Mutating a minibinder against ribosomal protein L30

The target, 50S ribosomal protein L30 from a Candidatus Woesearchaeota archaeon: MIAAVLVRGLIGTRAGTRDTLMMLRLRKKHACVILQDNATNRGMLKKSKDFIAYGPVDQSTVDELKKNRKQVNEKPLVFSMAPPRGGYERKGIKKTHAQGGVLGFRKEMNTLLKKMM

The starting binder, a 94-residue helical protein: DDYFSPEEIVYNLRRVINSLRAVIDAGLDIKDVQRALYAAAEVLEGIEYDKDTNELYDYILGAFLASKKGDKDKIEKYFNQLIDVMEKVIKKYQ

Backbone model:
């Protein structure tokens, strides 16, 4: 399973990226979608990488989300998240995770999501 | 992060309704359809999640997918559904 969190607002988003975010059902800042790990979903996530934090998530974290957060969609599962306790990564929402920020792929989403419950 | 006030919700939804109607009356040009849907989605960003705004988002996505196929009959059906639900939301905040 892959989780993706919209970490930036949608105002000023270019049409191609906005279309992809709509298909992912990422409607509002801090929405979190749970997706099957397939080529179509990976392609959409890569196209949206400048607006999301995404990566693998385990079932126990998804079960915690169901207990602690408002579910706003069933298929795919979407949750309304709180801002992360302690903030995002030090370099913020304009830098990739490899650069010390929040954006793009990370090896696991469990840690970030637990801060946003 | 920032939600619209009730007055802003009513104002922005009325502007979107007028745009949706104008696009229908002008023959559902696909660029105009998509522009109106983006404006609708942007307004929803400022409104809290509830049953009505979730329904609006479903119709926006449905209309958007229909627009990629050029299916004007489905686009018009979704536009009419959007208008109906937006008017319901407006009554809630008046």
């Amino acid at each position: 399973m892959i989780a993706a969190v919209l970490v930036r607002g949608l105002i000023g988003t270019r049409a191609g990226t906005r279309d992809t975010l709509m298909m992912l059902r990422l409607r509002k800042k801090h929405a979190c979608v749970i997706l099957q790990d397939n080529a179509t979903n990976r392609g959409m996530l890569k196209k949206s990488k400048d607006f999301i934090a995404y990566g693998p998530v385990d079932q126990s974290t998804v079960d915690e989300l169901k207990k602690n957060r408002k579910q706003v969609n069933e298929k795919p599962l979407v949750f309304s998240m709180a801002p992360p306790r302690g903030g995002y990564e030090r370099k913020g929402i304009k830098k990739t995770h490899a650069q010390g920020g929040v954006l793009g792929f990370r090896k696991e989403m469990n840690t970030l999501l637990k801060k946003m419950m | 992060d920032d939600y619209f006030s009730p007055e802003e919700i009513v104002y922005n939804l009325r502007r979107v309704i007028n745009s949706l109607r104008a696009v229908i009356d002008a023959g559902l040009d696909i660029k105009d359809v998509q522009r109106a849907l983006y404006a609708a989605a942007e307004v929803l960003e400022g409104i809290e999640y509830d049953k009505d705004t979730n329904e609006l988002y479903d119709y926006i996505l449905g209309a958007f997918l229909a627009s990629k196929k050029g299916d004007k009959d489905k686009i018009e059906k979704y536009f009419n559904q959007l208008i109906d639900v937006m008017e319901k939301v407006i009554k809630k905040y008046q």

The site on the target ran from a loop carrying Ile11, across a helical surface of Arg18, Asp19, Met22 and Met23, to loops bearing Arg25, Arg27, Lys28, Lys70 and Val72. The binder faced it mainly with its second and third helices and the loop between them. All structures and binding outcomes here were computed, and none was measured. Each variant was made from, and compared with, the best design so far, called the template. Mutations always refer to the binder.

1. Alanine 41 to leucine was paired with lysine 68 to aspartate. Ala41 had no steady target contact, while Lys68 formed a salt bridge with the target's Asp19. The variant ranked better and became the template. The binder shifted: Leu41 packed against the target's Ile11, and the binder's Ile47 and Glu48 engaged Lys28 and Lys70. These gains may have outweighed placing Asp68 beside a like charge, though neither mutation was tested alone.

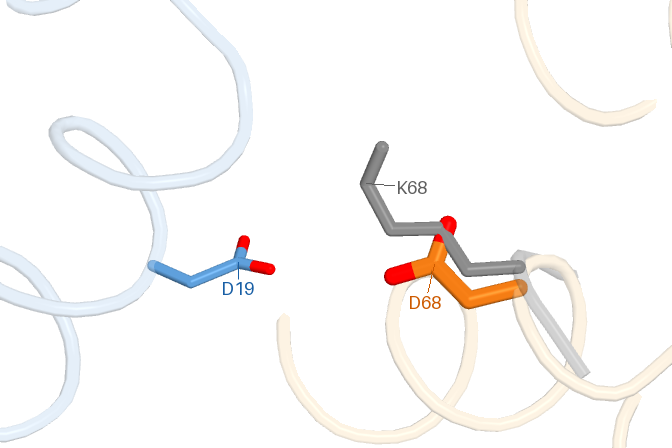
Lysine 68 to aspartate near Asp19, the old binder overlaid on the new pose, with the old side chain gray, the new one orange and target residues blue. Dashes in these pictures mark polar contacts in a single prediction; the description keeps to bonds found in a majority of the models.

2. Tyrosine 57 to aspartate changed a third-helix residue that lay against the target's Met22 and Arg27 and hydrogen-bonded to the Arg27 backbone. This was predicted to weaken binding greatly, and no reliable pose emerged. Even beside an arginine, a short carboxylate apparently could not replace the ring's reach and packing.

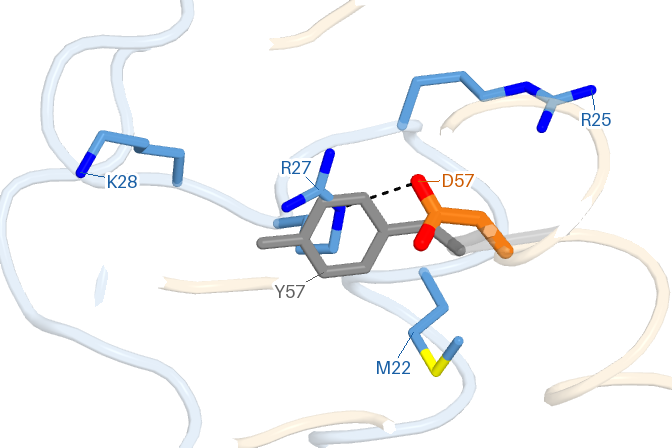
Tyrosine 57 to aspartate, with the target's Met22, Arg25, Arg27 and Lys28.

3. Glutamine 34 to leucine came with leucine 41 to alanine. Gln34 grazed the target's Arg18, and Leu41 rested on Ile11. By the model, the variant was far less likely to bind and could not be placed with confidence. Losing the Ile11 contact was a plausible cause, but Leu34 may have contributed.

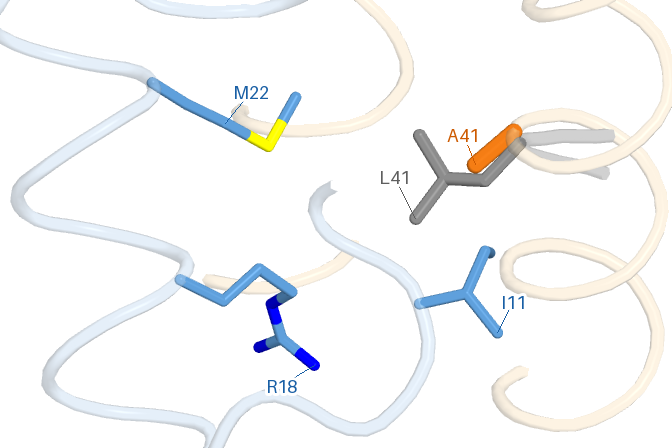
Leucine 41 to alanine, overlaid on the template's pose, with the target's Ile11, Arg18 and Met22.

4. Isoleucine 47 to asparagine was combined with phenylalanine 64 to tryptophan. The Ile47 backbone hydrogen-bonded to the target's Lys28, and Phe64 leaned on Arg18. The pair ranked far worse, with no dependable pose. Asparagine may have unsettled the loop, or the larger ring may have crowded the target's helix.

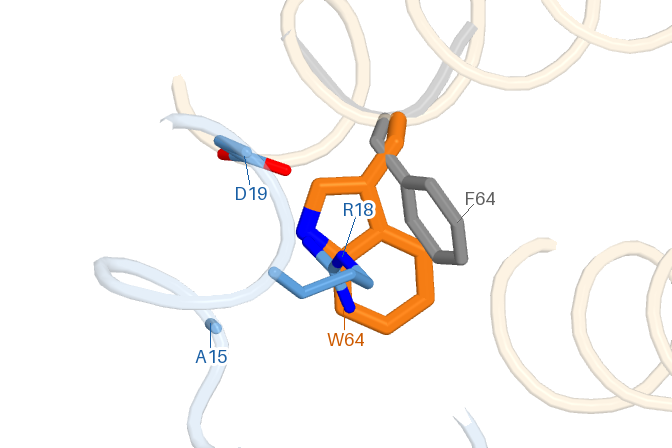
Phenylalanine 64 to tryptophan, overlaid on the template's pose, with the target's Ala15, Arg18 and Asp19.

5. Aspartate 50 to asparagine accompanied leucine 65 to phenylalanine. Asp50 brushed the target's Lys70 and Val72, while Leu65 packed against Met23. Predicted binding was essentially unchanged, and the template stayed. Asn50 remained peripheral, and Phe65 kept Met23 while also reaching Asp19, suggesting room for another large hydrophobic side chain.

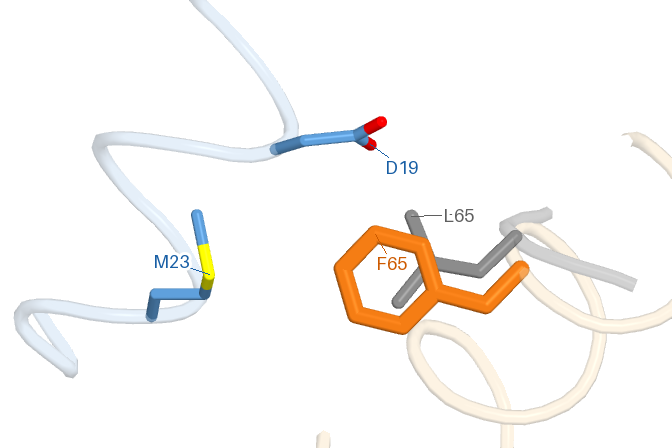
Leucine 65 to phenylalanine, with the target's Asp19 and Met23.

6. Glutamate 42 to asparagine was made with tyrosine 49 to arginine. Glu42 scarcely reached the target's Ile11, whereas Tyr49 nestled against Lys28, Ala31 and Val72, its backbone bonded to Lys70. The mutations were expected to hurt badly, and the pose became uncertain. Arg49 was the likelier culprit, exchanging a well-packed ring for positive charge on an already basic surface.

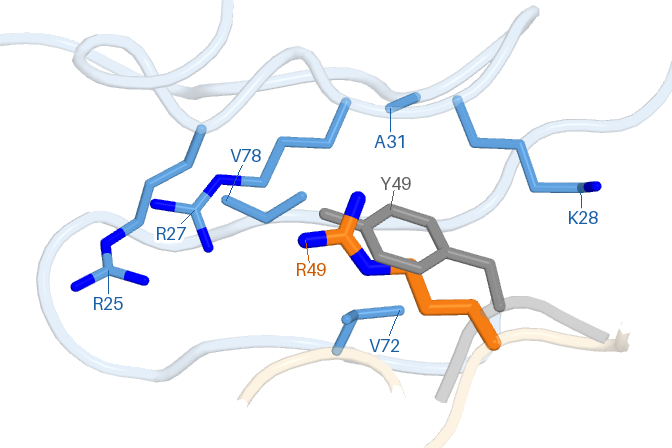
Tyrosine 49 to arginine, overlaid on the template's pose, with target residues including Arg27, Lys28, Ala31 and Val72.

7. Tyrosine 3 to phenylalanine was joined by leucine 65 to lysine. Tyr3 only skimmed the target's Lys28, and Leu65 covered Met23. The variant ranked much worse and gave no trustworthy complex. A charged residue against methionine seemed a greater liability than a missing peripheral hydroxyl, although the two were not separated.

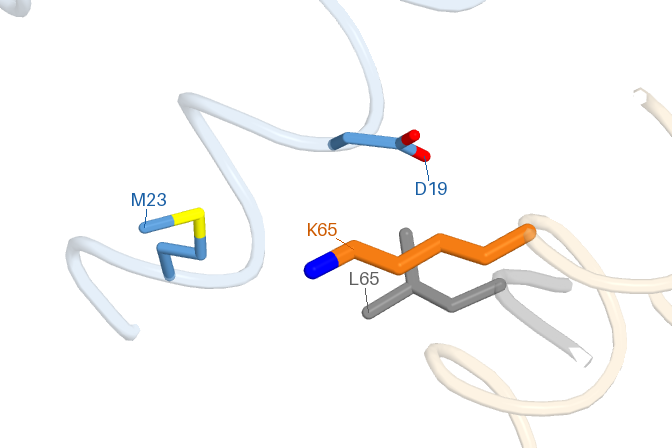
Leucine 65 to lysine, with the target's Asp19 and Met23.

8. Glutamate 48 to glutamine altered a loop residue that was salt-bridged to the target's Lys70. This alone was predicted to weaken binding sharply, leaving no convincing pose. Glutamine has nearly the same shape, so the negative charge was probably what mattered.

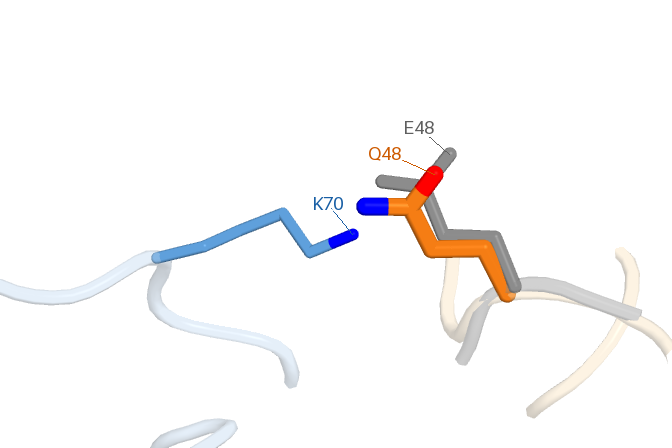
Glutamate 48 to glutamine, overlaid on the template's pose, with the target's Lys70.

9. Asparagine 54 to aspartate changed a third-helix residue that hydrogen-bonded to the target's Arg27 and Asn73 and touched Val72. The variant was more likely to bind, by the model, and became the template. Asp54 gave up Asn73 but formed salt bridges with both Arg25 and Arg27, keeping its backbone bond and the Val72 contact. Adding charge without bulk appeared to suit this arginine pair.

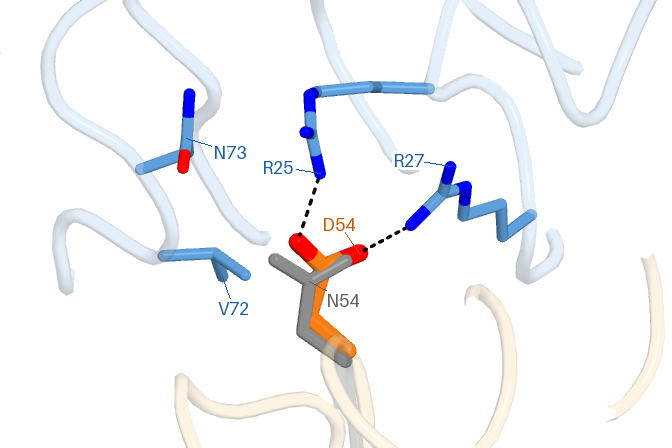
Asparagine 54 to aspartate, with the target's Arg25, Arg27, Val72 and Asn73.

10. Isoleucine 47 to asparagine was now paired with leucine 65 to alanine. Ile47 held the target's Lys28 through its backbone, and Leu65 sat on Met23. The combination ranked far worse. Asn47 preserved the backbone bond, but Ala65 made no steady contact, and the binder's Leu41 slipped off Ile11. Lost hydrophobic packing could explain the result, without clearing Asn47.

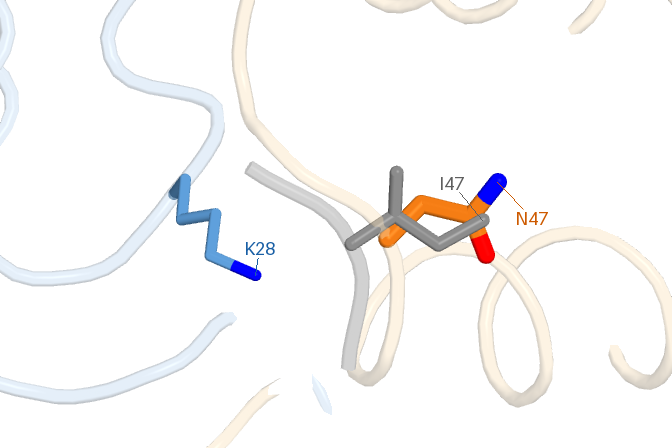
Isoleucine 47 to asparagine, with the target's Lys28.

11. Tyrosine 49 to glutamate replaced a ring that by now packed against the target's Arg27, Lys28, Ala31 and Val72 and hydrogen-bonded to the Arg25 backbone. The mutation was expected to hurt greatly. Glu49 retained Lys28, Val72 and the backbone bond to Lys70 but lost the rest, and the binder's Asp54 lost part of its hold on Arg27. Filling this spot seemed to matter more than complementing the surrounding charge.

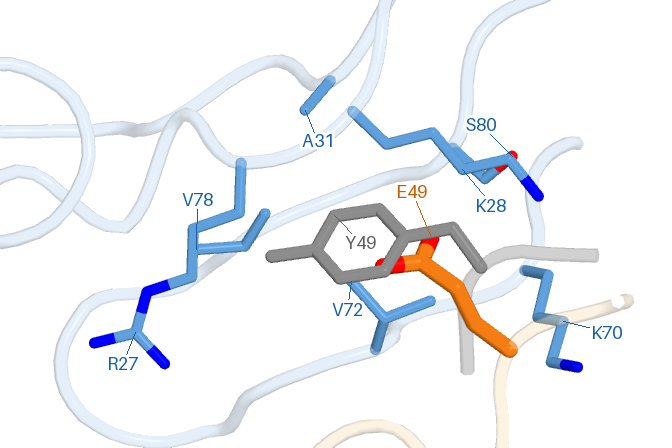
Tyrosine 49 to glutamate, with target residues including Arg27, Lys28, Ala31, Lys70 and Val72.

12. Tyrosine 3 to glutamate came with tyrosine 49 to tryptophan. Both tyrosines touched the target's Lys28, and Tyr49 also made its wider contacts from Arg25 to Val72. The model found this variant much less likely to bind and settled on no clear pose. Tryptophan may have been too bulky, and it lacks tyrosine's hydroxyl, but Glu3 could have shared the blame.

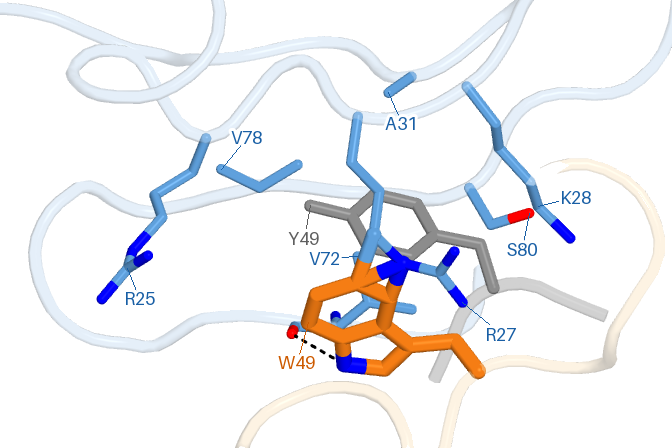
Tyrosine 49 to tryptophan, with target residues including Arg25, Arg27, Lys28, Ala31 and Val72.

13. Aspartate 1 to methionine was combined with aspartate 54 to histidine. Asp1 had no lasting target contact, while Asp54 bridged Arg25 and Arg27. Predicted binding fell steeply, and the binder's placement became unreliable. Putting a larger, mostly neutral ring between the arginines was the probable cause.

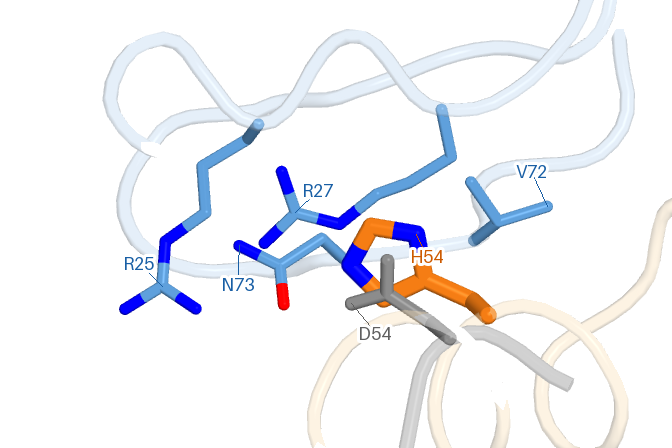
Aspartate 54 to histidine, with the target's Arg25, Arg27, Val72 and Asn73.

14. Aspartate 50 to valine accompanied leucine 65 to histidine. Asp50 lightly touched the target's Lys70 and Val72, and Leu65 lay against Met23. The variant ranked far worse, without a credible pose. Histidine may have been too polar for the methionine, consistent with the other variants at 65, or valine may have strained the loop.

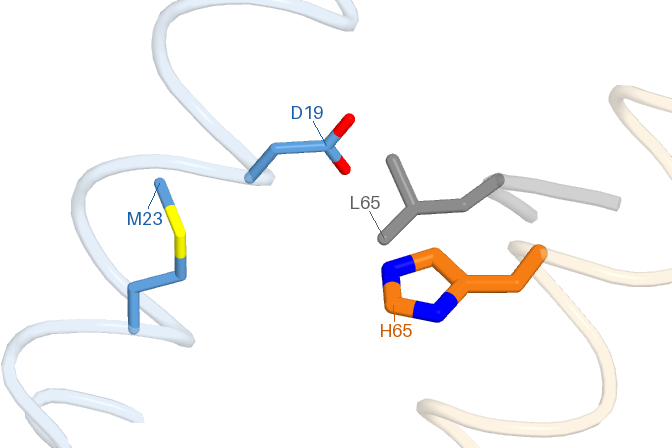
Leucine 65 to histidine, with the target's Asp19 and Met23.

15. Aspartate 54 to asparagine was made with glutamate 87 to asparagine. Asp54 paired with the target's Arg25 and Arg27, whereas Glu87, in the fourth helix, had no steady contact. The changes were predicted to weaken binding. Asn54 recovered its hydrogen bond to Asn73 but lost both salt bridges, and Asn87 stayed clear of the target. This mirrored variant 9 and again pointed to the charge at 54.

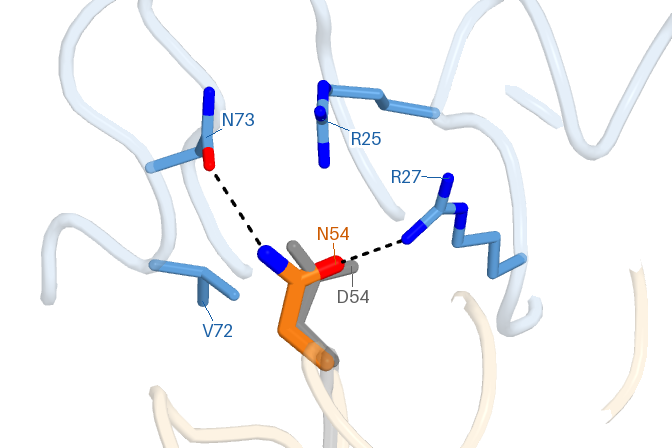
Aspartate 54 to asparagine, with the target's Arg25, Arg27, Val72 and Asn73.

16. Tyrosine 3 to aspartate was paired with isoleucine 9 to threonine. Tyr3 rested against the target's Lys28, while Ile9, in the first helix, made no steady contact. The pair was expected to help and became the template. Asp3 formed a salt bridge with Lys28, the likeliest source of the gain. Thr9 stayed out of the interface, though an indirect effect remained possible.

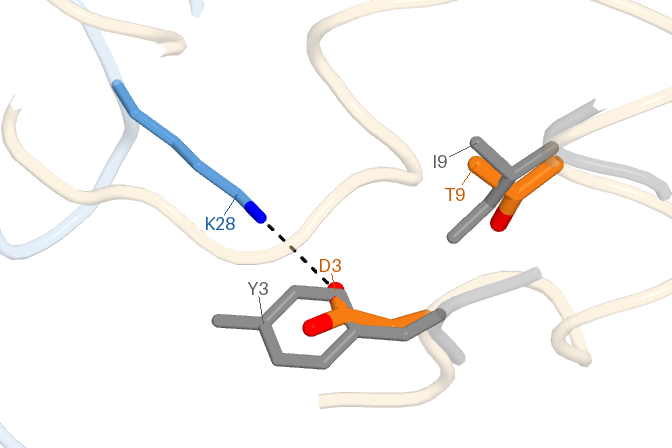
Tyrosine 3 to aspartate and isoleucine 9 to threonine, with the target's Lys28.

17. Aspartate 58 to glutamate came with aspartate 68 to glutamate. Asp58 was salt-bridged to the target's Arg25 and Arg27, and Asp68 sat near the like charge of Asp19. The variant was far less likely to bind, by the model, and had no well-defined pose. Both charges were conserved, so the extra length may have misaligned the bridges or worsened the repulsion.

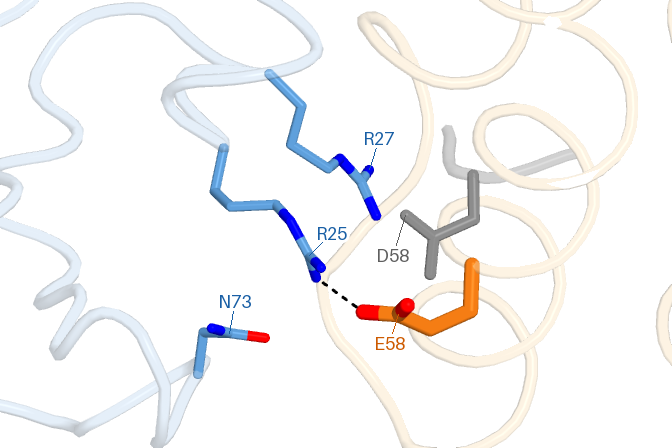
Aspartate 58 to glutamate, with the target's Arg25, Arg27 and Asn73.

The best design was variant 16, which carried Asp3, Thr9, Leu41, Asp54 and Asp68. It ranked far better than the start and had a confidently predicted interface.

Its sequence: DDDFSPEETVYNLRRVINSLRAVIDAGLDIKDVQRALYAALEVLEGIEYDKDTDELYDYILGAFLASDKGDKDKIEKYFNQLIDVMEKVIKKYQ

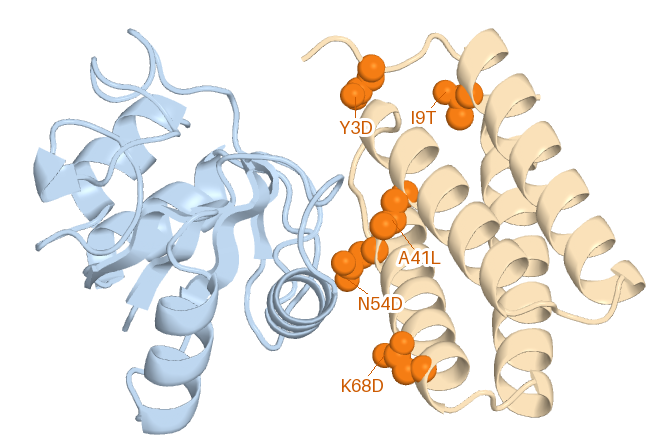
The final complex, with the target pale blue, the binder pale orange and side chains differing from the start as orange spheres.

The predictions favored carboxylates facing the target's basic loops: the binder's Asp54 and Asp58 at Arg25 and Arg27, Glu48 at Lys70, and probably Asp3 at Lys28. Single mutations supported the charges at 48 and 54 most directly. Tyrosine was favored at 49, against Ala31 and Val72, and at 57, against Met22 and Arg27. Backbone hydrogen bonds from binder residues 45, 47, 49 and 54 also tied into these loops.

The target's Met22 and Met23 appeared to want hydrophobic cover, supplied by the binder's Ile60, Leu61 and Leu65, with phenylalanine tolerated at 65. The binder's Tyr38 and Phe64 met Arg18 alongside. Leu41 and Asp68 were favored only as a pair, and the final model showed no steady Leu41 contact and still had Asp68 near a like charge.

The predictions argued against neutralizing 48 or 54 and against trading Tyr49 or Tyr57 for an acid, however basic the surroundings. Less certainly, because these mutations came in pairs, they disfavored small or polar residues at 65, asparagine at 47, arginine at 49, tryptophan at 49 or 64, and longer acids at 58 and 68.